Substitutions in a minibinder against a Bacillota Hpt domain-containing protein

The target is an Hpt domain-containing protein from Bacillota.

Target sequence: MNLRDCYMNFDGNYEDALGRLGCEKTVEKFLYKFLEDKSFNLLEVSMRNENYDEALRATHTLKGICQNLSFTQLYESSSLMTGALRGRTWEKAIEIMPQLTNDYCQIISVIEKYKRFKAEQY

Starting binder sequence: SNLTPAEVKRIVDRYIRYAVDVAEGTDSDGEKEQALEAVGRMADELEAMGHDDAANNLRVFKTLNAQIIAE

Predicted starting complex, target first:
């Protein structure tokens, strides 16, 4: 399993990310850093607390990460979420959250599988 | 602003790539910091032109990836 396979599994744009970040090792570093990012957790907490301003800030960060790393699916669901939160349409934000969660969890699961594969090569 | 989406993307990609290349090509914290400051200034310019998503991309890069680049 290489990085191209990783991006194929979560339907991201590997060539776009590689071109922006320069080389495969740099893309890998950014993917591993994404495993530590707290933006999704902050979004979950903010949605639970009905704190629209915090939810919007967390989603903006997540959307920016998706642009950095070319996470096509999560970028689309995060963009829908920012629109709903800016428009103060809470019911719409709640409707979007399951898809955004699925897109996020898909990426995390694939990166974790890749990381385990790389560790097992010893 | 009269920039097309493609032109905006090229600017964003070039600034991110520039900052990555500087960080990997030098041990100087000052040079790395200057590159990230240039990213921040470009984000401000893009926002002033109405390109909010592009500015967000650069600002998120600057904030989160400064740690990776400065390792």

All structures and changes in binding described here were predicted by computation, and none was measured.

Trial 1. Asp13Glu/Leu64Pro/Asn65Thr gave much lower predicted affinity than the starting binder, which remained the parent sequence. In binder helix 1, Asp13 had formed a salt bridge with target Arg20, which Glu13 only grazed, and binder Lys9 lost its bridge to target Asp16. In helix 3, Thr65 gave up Asn65's packing on target Phe30 and hydrogen bond to target Asn68. Pro64 reached that phenylalanine, but proline lacks a backbone NH and may have strained the helix.

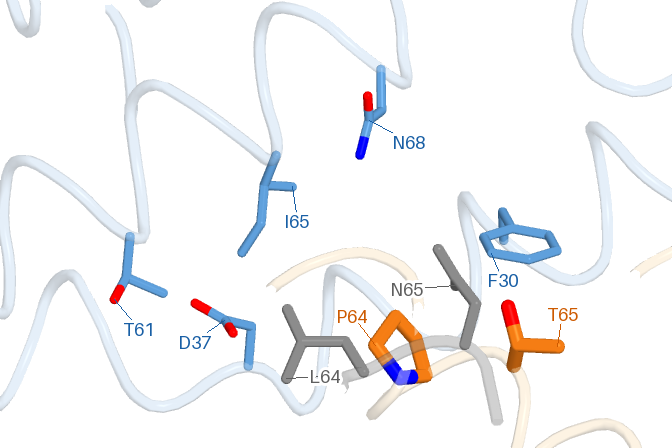
Asn65Thr and Leu64Pro near target Phe30, Ile65 and Asn68, with old side chains gray, new ones orange and target residues blue. Throughout, dashed lines are the polar contacts of just the one model drawn; the discussion ignores those that don't recur across predictions.

Trial 2. Asp52Glu/Asn57Gln/Glu71Gln was superior by the score and became the parent sequence. In helix 3, Glu52 formed a salt bridge with target Arg86, where the shorter aspartate had no stable contact. Gln57 traded a side-chain hydrogen bond with target Asn68 for one to the backbone of target Gln67, keeping its other contacts. The binder's terminal residue touched the target only lightly in either form. No substitution could be credited alone.

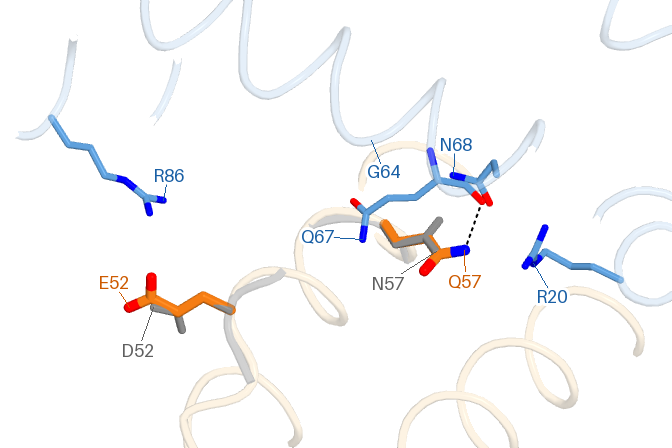
Asn57Gln and Asp52Glu with target Gln67, Asn68 and Arg86.

Trial 3. Lys9Asp/Arg17Lys/Gln67Arg made the binder far less likely to bind, by the model. Reversing the charge at binder position 9 removed the salt bridge with target Asp16. Arg17 had hydrogen-bonded to the backbone of target Gly19 and rested on target Gly22, while the shorter Lys17 held neither. A new bridge from binder Arg67 to target Asp37 apparently could not offset these helix 1 losses.

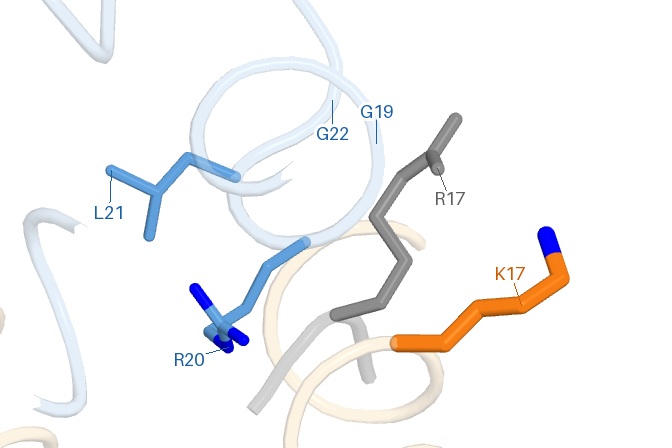
Arg17Lys beside target Gly19, Arg20 and Gly22.

Trial 4. Asp53Met/Asn56Gln/Leu64Phe, all in helix 3, was inferior by the score. Met53 lay against target His60 and Lys63 but lost aspartate's salt bridge to that lysine and a backbone hydrogen bond to target Gln67. Gln56 lost the bond Asn56 had made to the backbone of target His60. Binder Phe64 covered more of the target than leucine, adding Lys33 and Asp37, so extra packing seemed a poor exchange for polar bonds.

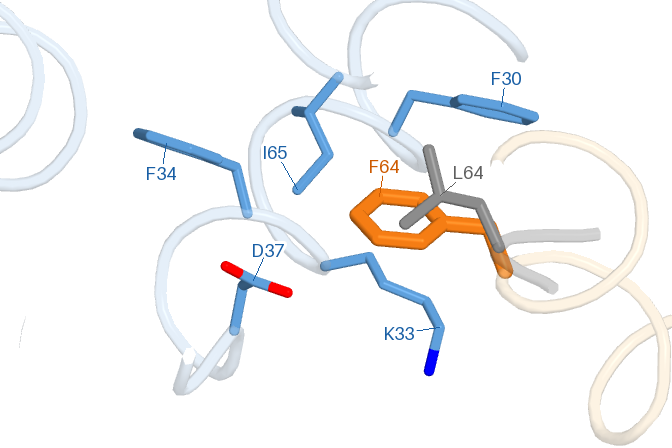
Leu64Phe among target Phe30, Lys33, Asp37 and Ile65.

Trial 5. Asp29Pro left predicted affinity about the same, and the parent sequence was kept. Neither residue at this helix 2 position had a lasting contact with the target. The position lies at the start of the helix, where proline is usually easier to accommodate.

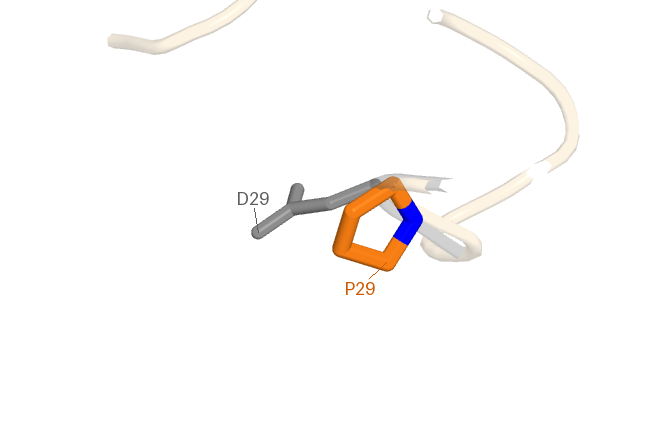
Asp29Pro, with no target residue close enough to be drawn.

Trial 6. Glu24Met/Glu52Asp/Gln67Leu was comparable by the score and was not carried forward. Met24 in helix 1 replaced a hydrogen bond to target Thr26 with packing on target Cys23. Binder Asp52 lost the bridge to target Arg86, and binder Leu67 lay against target Lys33 as glutamine had. Either the lost polar contacts mattered little or the new packing made up for them.

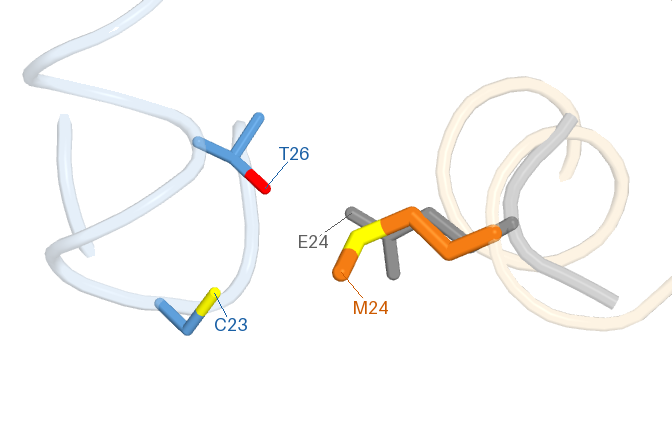
Glu24Met near target Cys23 and Thr26.

Trial 7. Predicted affinity was lower with Lys9Val/Leu64Asn/Ile68Ala. Binder Val9 could not form the salt bridge with target Asp16. In helix 3, polar Asn64 gave up leucine's packing on target Phe30 and Ile65. Binder Ala68 still met target Phe30 and Lys33, and also Lys29, but offered less surface than isoleucine. The lost charge pair and thinner hydrophobic cover were both plausible causes.

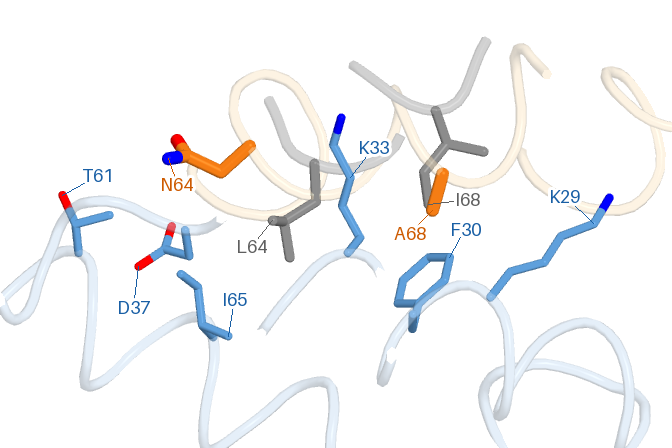
Ile68Ala and Leu64Asn facing target Lys29, Phe30, Lys33 and Ile65.

Trial 8. With Glu45Arg the binder was about as likely to bind, by the model, and the parent sequence stood. Neither side chain at this helix 2 position engaged the target, which probably explains why reversing the charge mattered so little.

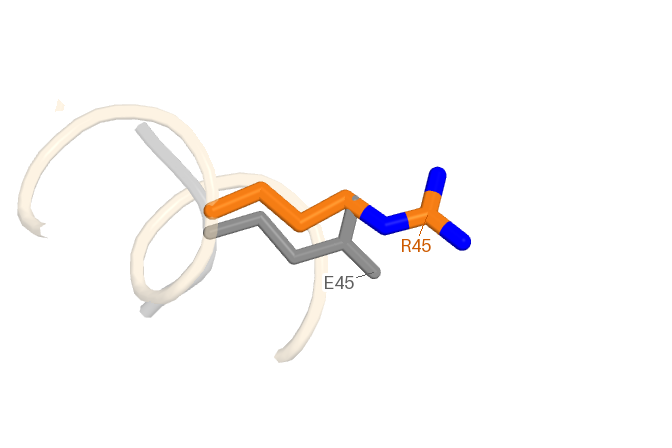
Glu45Arg, with no target residue near enough to be shown.

Trial 9. Gln57Tyr/Gln67Trp/Gln71Trp was far inferior by the score. Binder Tyr57 reached target Arg20, with packing and a hydrogen bond, but lost glutamine's bond to the backbone of target Gln67. Binder Trp67 spread from target Lys33 onto Lys29 and Phe30, while Trp71 only brushed the target. The binder shifted position and its Lys9 separated from target Asp16, suggesting that the added bulk did not fit the original arrangement.

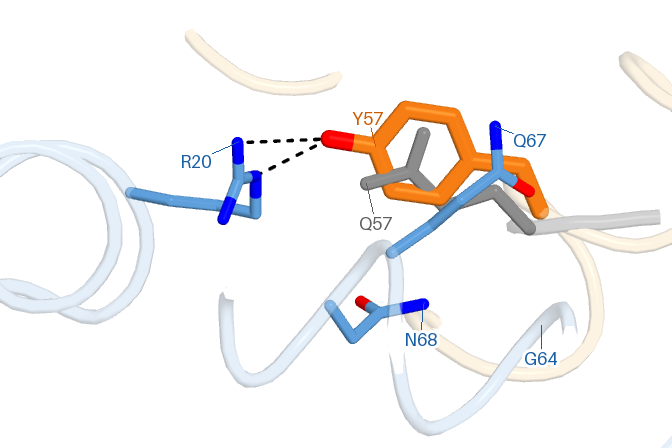
Gln57Tyr with target Arg20, Gln67 and Asn68.

Trial 10. Leu64Ile made no clear difference to predicted affinity and was not adopted. The branched isoleucine in helix 3 kept the packing on target Ile65 but lost that on target Phe30. A similarly sized aliphatic side chain seemed sufficient here, even without touching the ring.

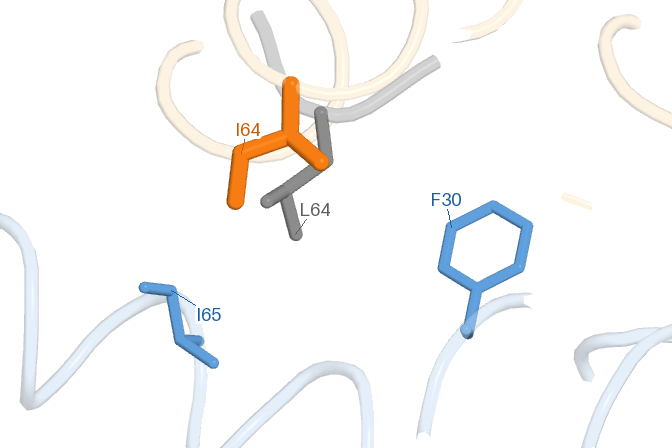
Leu64Ile beside target Phe30 and Ile65.

Trial 11. Arg17Met/Glu52Asp/Val60Met lowered predicted affinity sharply. Binder Met17 lay against target Arg20 in place of arginine's contacts with target Gly19 and Gly22. In helix 3, Val60 had fitted against target Thr61, Gly64 and Ile65, and the longer methionine lost the isoleucine contact. Asp52 again lost target Arg86, but it had been tolerated in trial 6, making binder positions 17 and 60 the likelier causes.

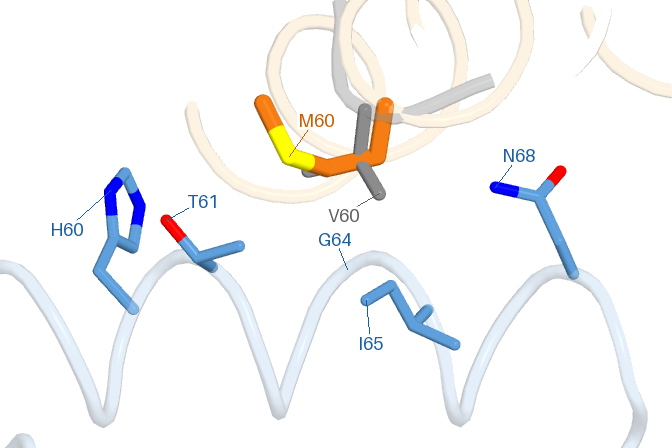
Val60Met against target Thr61, Gly64 and Ile65.

Trial 12. Glu24Gln/Asn56Phe/Gln57Ser was less likely to bind, by the model. Binder Gln24 preserved the hydrogen bond to target Thr26. Binder Phe56 contacted target His60 and Thr61 but could not donate asparagine's hydrogen bond to the His60 backbone, and the short Ser57 lost the bond to the backbone of target Gln67. The decline probably came from these helix 3 amides.

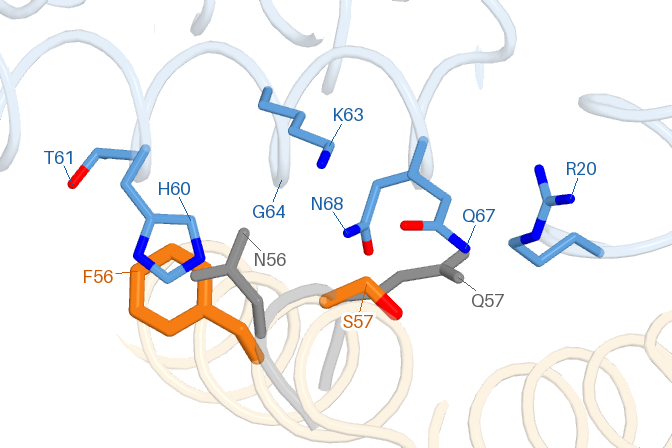
Gln57Ser and Asn56Phe near target His60, Thr61, Gln67 and Asn68.

Trial 13. Gln34Arg was level with the parent sequence by the score and was set aside. This helix 2 position held no stable contact with the target before or after, so the added charge had no evident partner there.

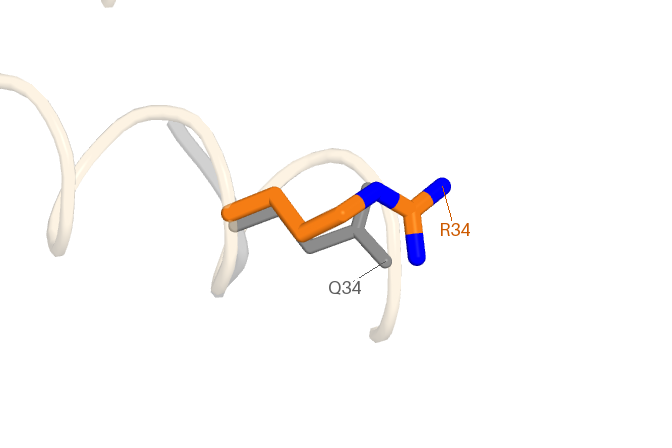
Gln34Arg, with no target residue within drawing range.

Trial 14. Ile16Leu/Val20Phe/Glu52Ala had far lower predicted affinity. In helix 1, Leu16 rested on target Arg20 as isoleucine had. Val20 had only skimmed target Leu21 and Thr26, whereas Phe20 pressed against both and against target Phe30. Binder Ala52 lost the bridge to target Arg86. Crowding by the new ring was possible, but the contacts did not explain a drop this large.

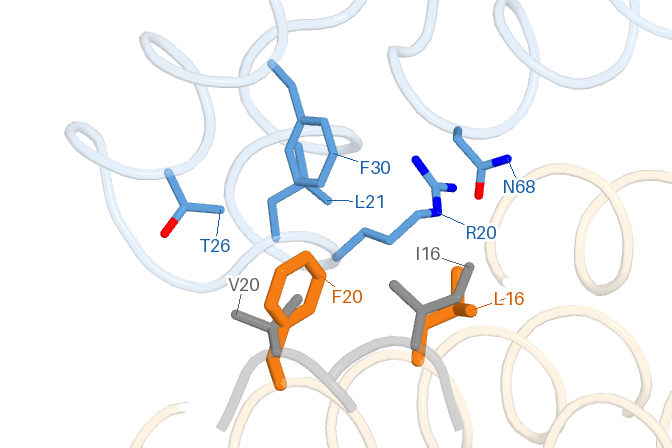
Val20Phe and Ile16Leu with target Arg20, Leu21, Thr26 and Phe30.

Trial 15. Ile16Asp/Asn56Gln/Leu64Met was much less likely to bind, by the model. The variant could not be placed reliably on the target, so its contacts were unknown. In the parent sequence, Ile16 had lain against target Arg20, Asn56 had bonded to the backbone of target His60, and Leu64 had covered target Phe30 and Ile65. Putting a charge at the hydrophobic position 16 may have been especially disruptive, though this was not tested alone.

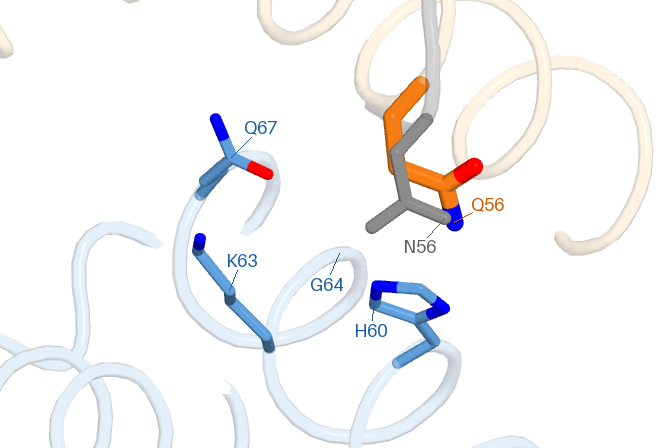
Asn56Gln, with the variant laid onto the parent's pose, near target His60, Lys63 and Gly64.

Trial 16. By the score, Lys9Tyr/Glu52Arg/Asp53Asn was greatly inferior. Binder Tyr9 lost the salt bridge with target Asp16, and binder Arg52 lost that with target Arg86. Neutral Asn53 reduced the bridge with target Lys63 to a hydrogen bond and lost its backbone bond to target Gln67. Charge pairing had weakened on both contacting helices at once.

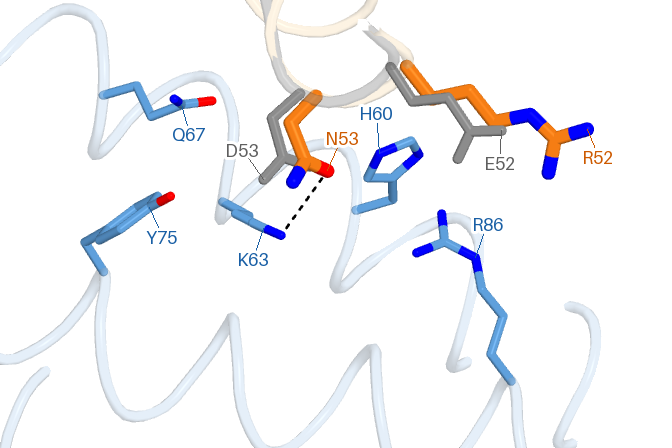
Asp53Asn and Glu52Arg near target Lys63, Gln67 and Arg86.

Trial 17. Glu52Arg alone left predicted affinity essentially unchanged, and the parent sequence kept its glutamate. The bridge to target Arg86 disappeared, so it seemed dispensable. This pointed to Lys9Tyr, Asp53Asn or both as the cause in trial 16, and suggested that the gain in trial 2 owed more to Asn57Gln or Glu71Gln.

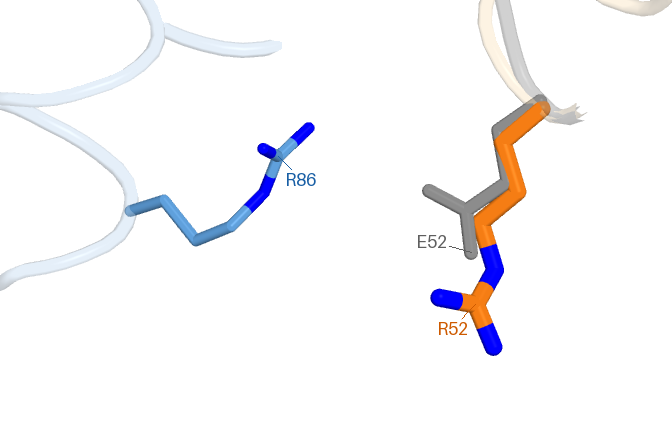
Glu52Arg opposite target Arg86.

Trial 18. Predicted affinity was higher with Asn65Gln, which became the parent sequence. Binder Asn65 had made only slight contact with target Phe30 since trial 2, and the longer glutamine settled against the ring. Binder Val20 gained packing on target Thr26, while binder Val60 lost it on target Thr61. Glutamine also favors a helix more than asparagine does, so a steadier helix 3 may have contributed.

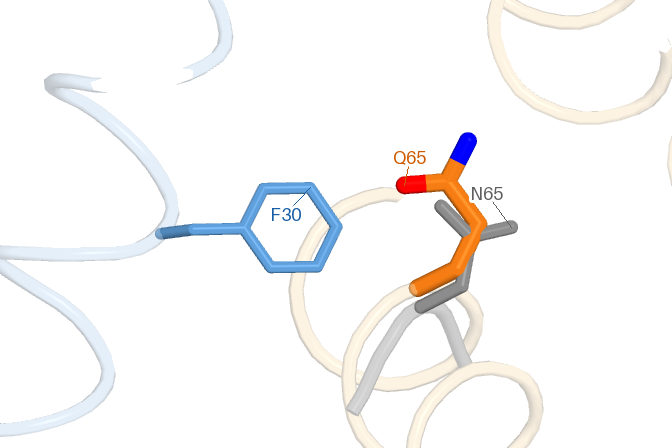
Asn65Gln beside target Phe30.

Trial 19. Gln65Leu was about equal by the score, and glutamine was retained. Leucine hardly reached target Phe30, although binder Gln57 gained packing on target Asn68. Contact with the ring therefore seemed an incomplete explanation for trial 18, whereas the helical preference shared by glutamine and leucine fitted both results.

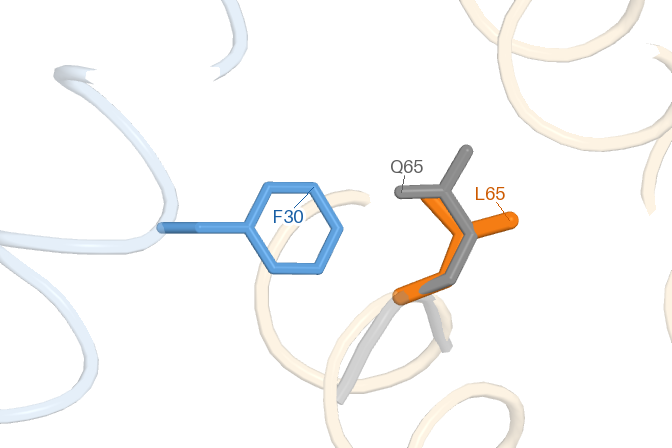
Gln65Leu next to target Phe30.

The best design came from trial 18 and carried Asp52Glu/Asn57Gln/Asn65Gln/Glu71Gln. Its interface was confidently modelled, and its predicted affinity was far higher than that of the starting binder.

Final binder sequence: SNLTPAEVKRIVDRYIRYAVDVAEGTDSDGEKEQALEAVGRMADELEAMGHEDAANQLRVFKTLQAQIIAQ

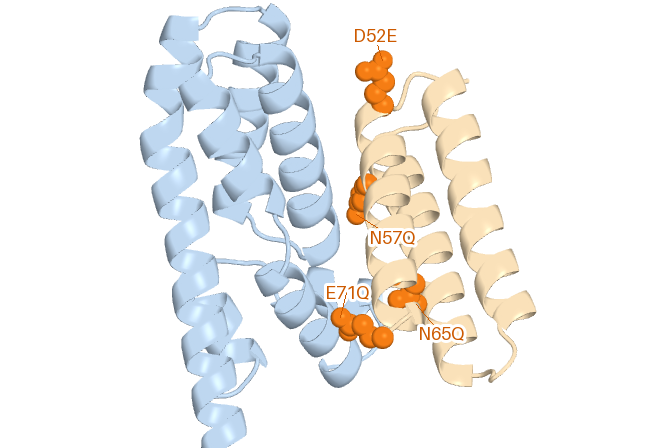
The final complex, with the target pale blue, the binder pale orange and the side chains that differ from the start as orange spheres.

The predictions favor a binder that holds this target through helices 1 and 3, though most evidence for individual positions came from combined substitutions. On helix 1, they favor Lys9 paired with target Asp16, Asp13 and a hydrophobic Ile16 against target Arg20, Arg17 reaching the backbone of target Gly19, and a small Val20 beside target Leu21 and Thr26. Every variant that replaced binder Lys9 or Arg17 had lower predicted affinity.

On helix 3, they favor an acid at position 53 for target Lys63, and the amides Asn56 and Gln57 for the backbones of target His60 and Gln67. A compact Val60 suits the surface at target Gly64 and Ile65. The patch around target Phe30 is covered by binder Phe61, Ile68 and an aliphatic residue at 64, with a helix-favoring glutamine or leucine at 65.

Binder positions 29, 34, 45 and 52 tolerated the single substitutions tried, including the one that removed the bridge to target Arg86. The predictions argue against proline within helix 3, charged or polar residues at binder positions 16 and 64, and bulky aromatics that add contact while displacing hydrogen bonds and salt bridges.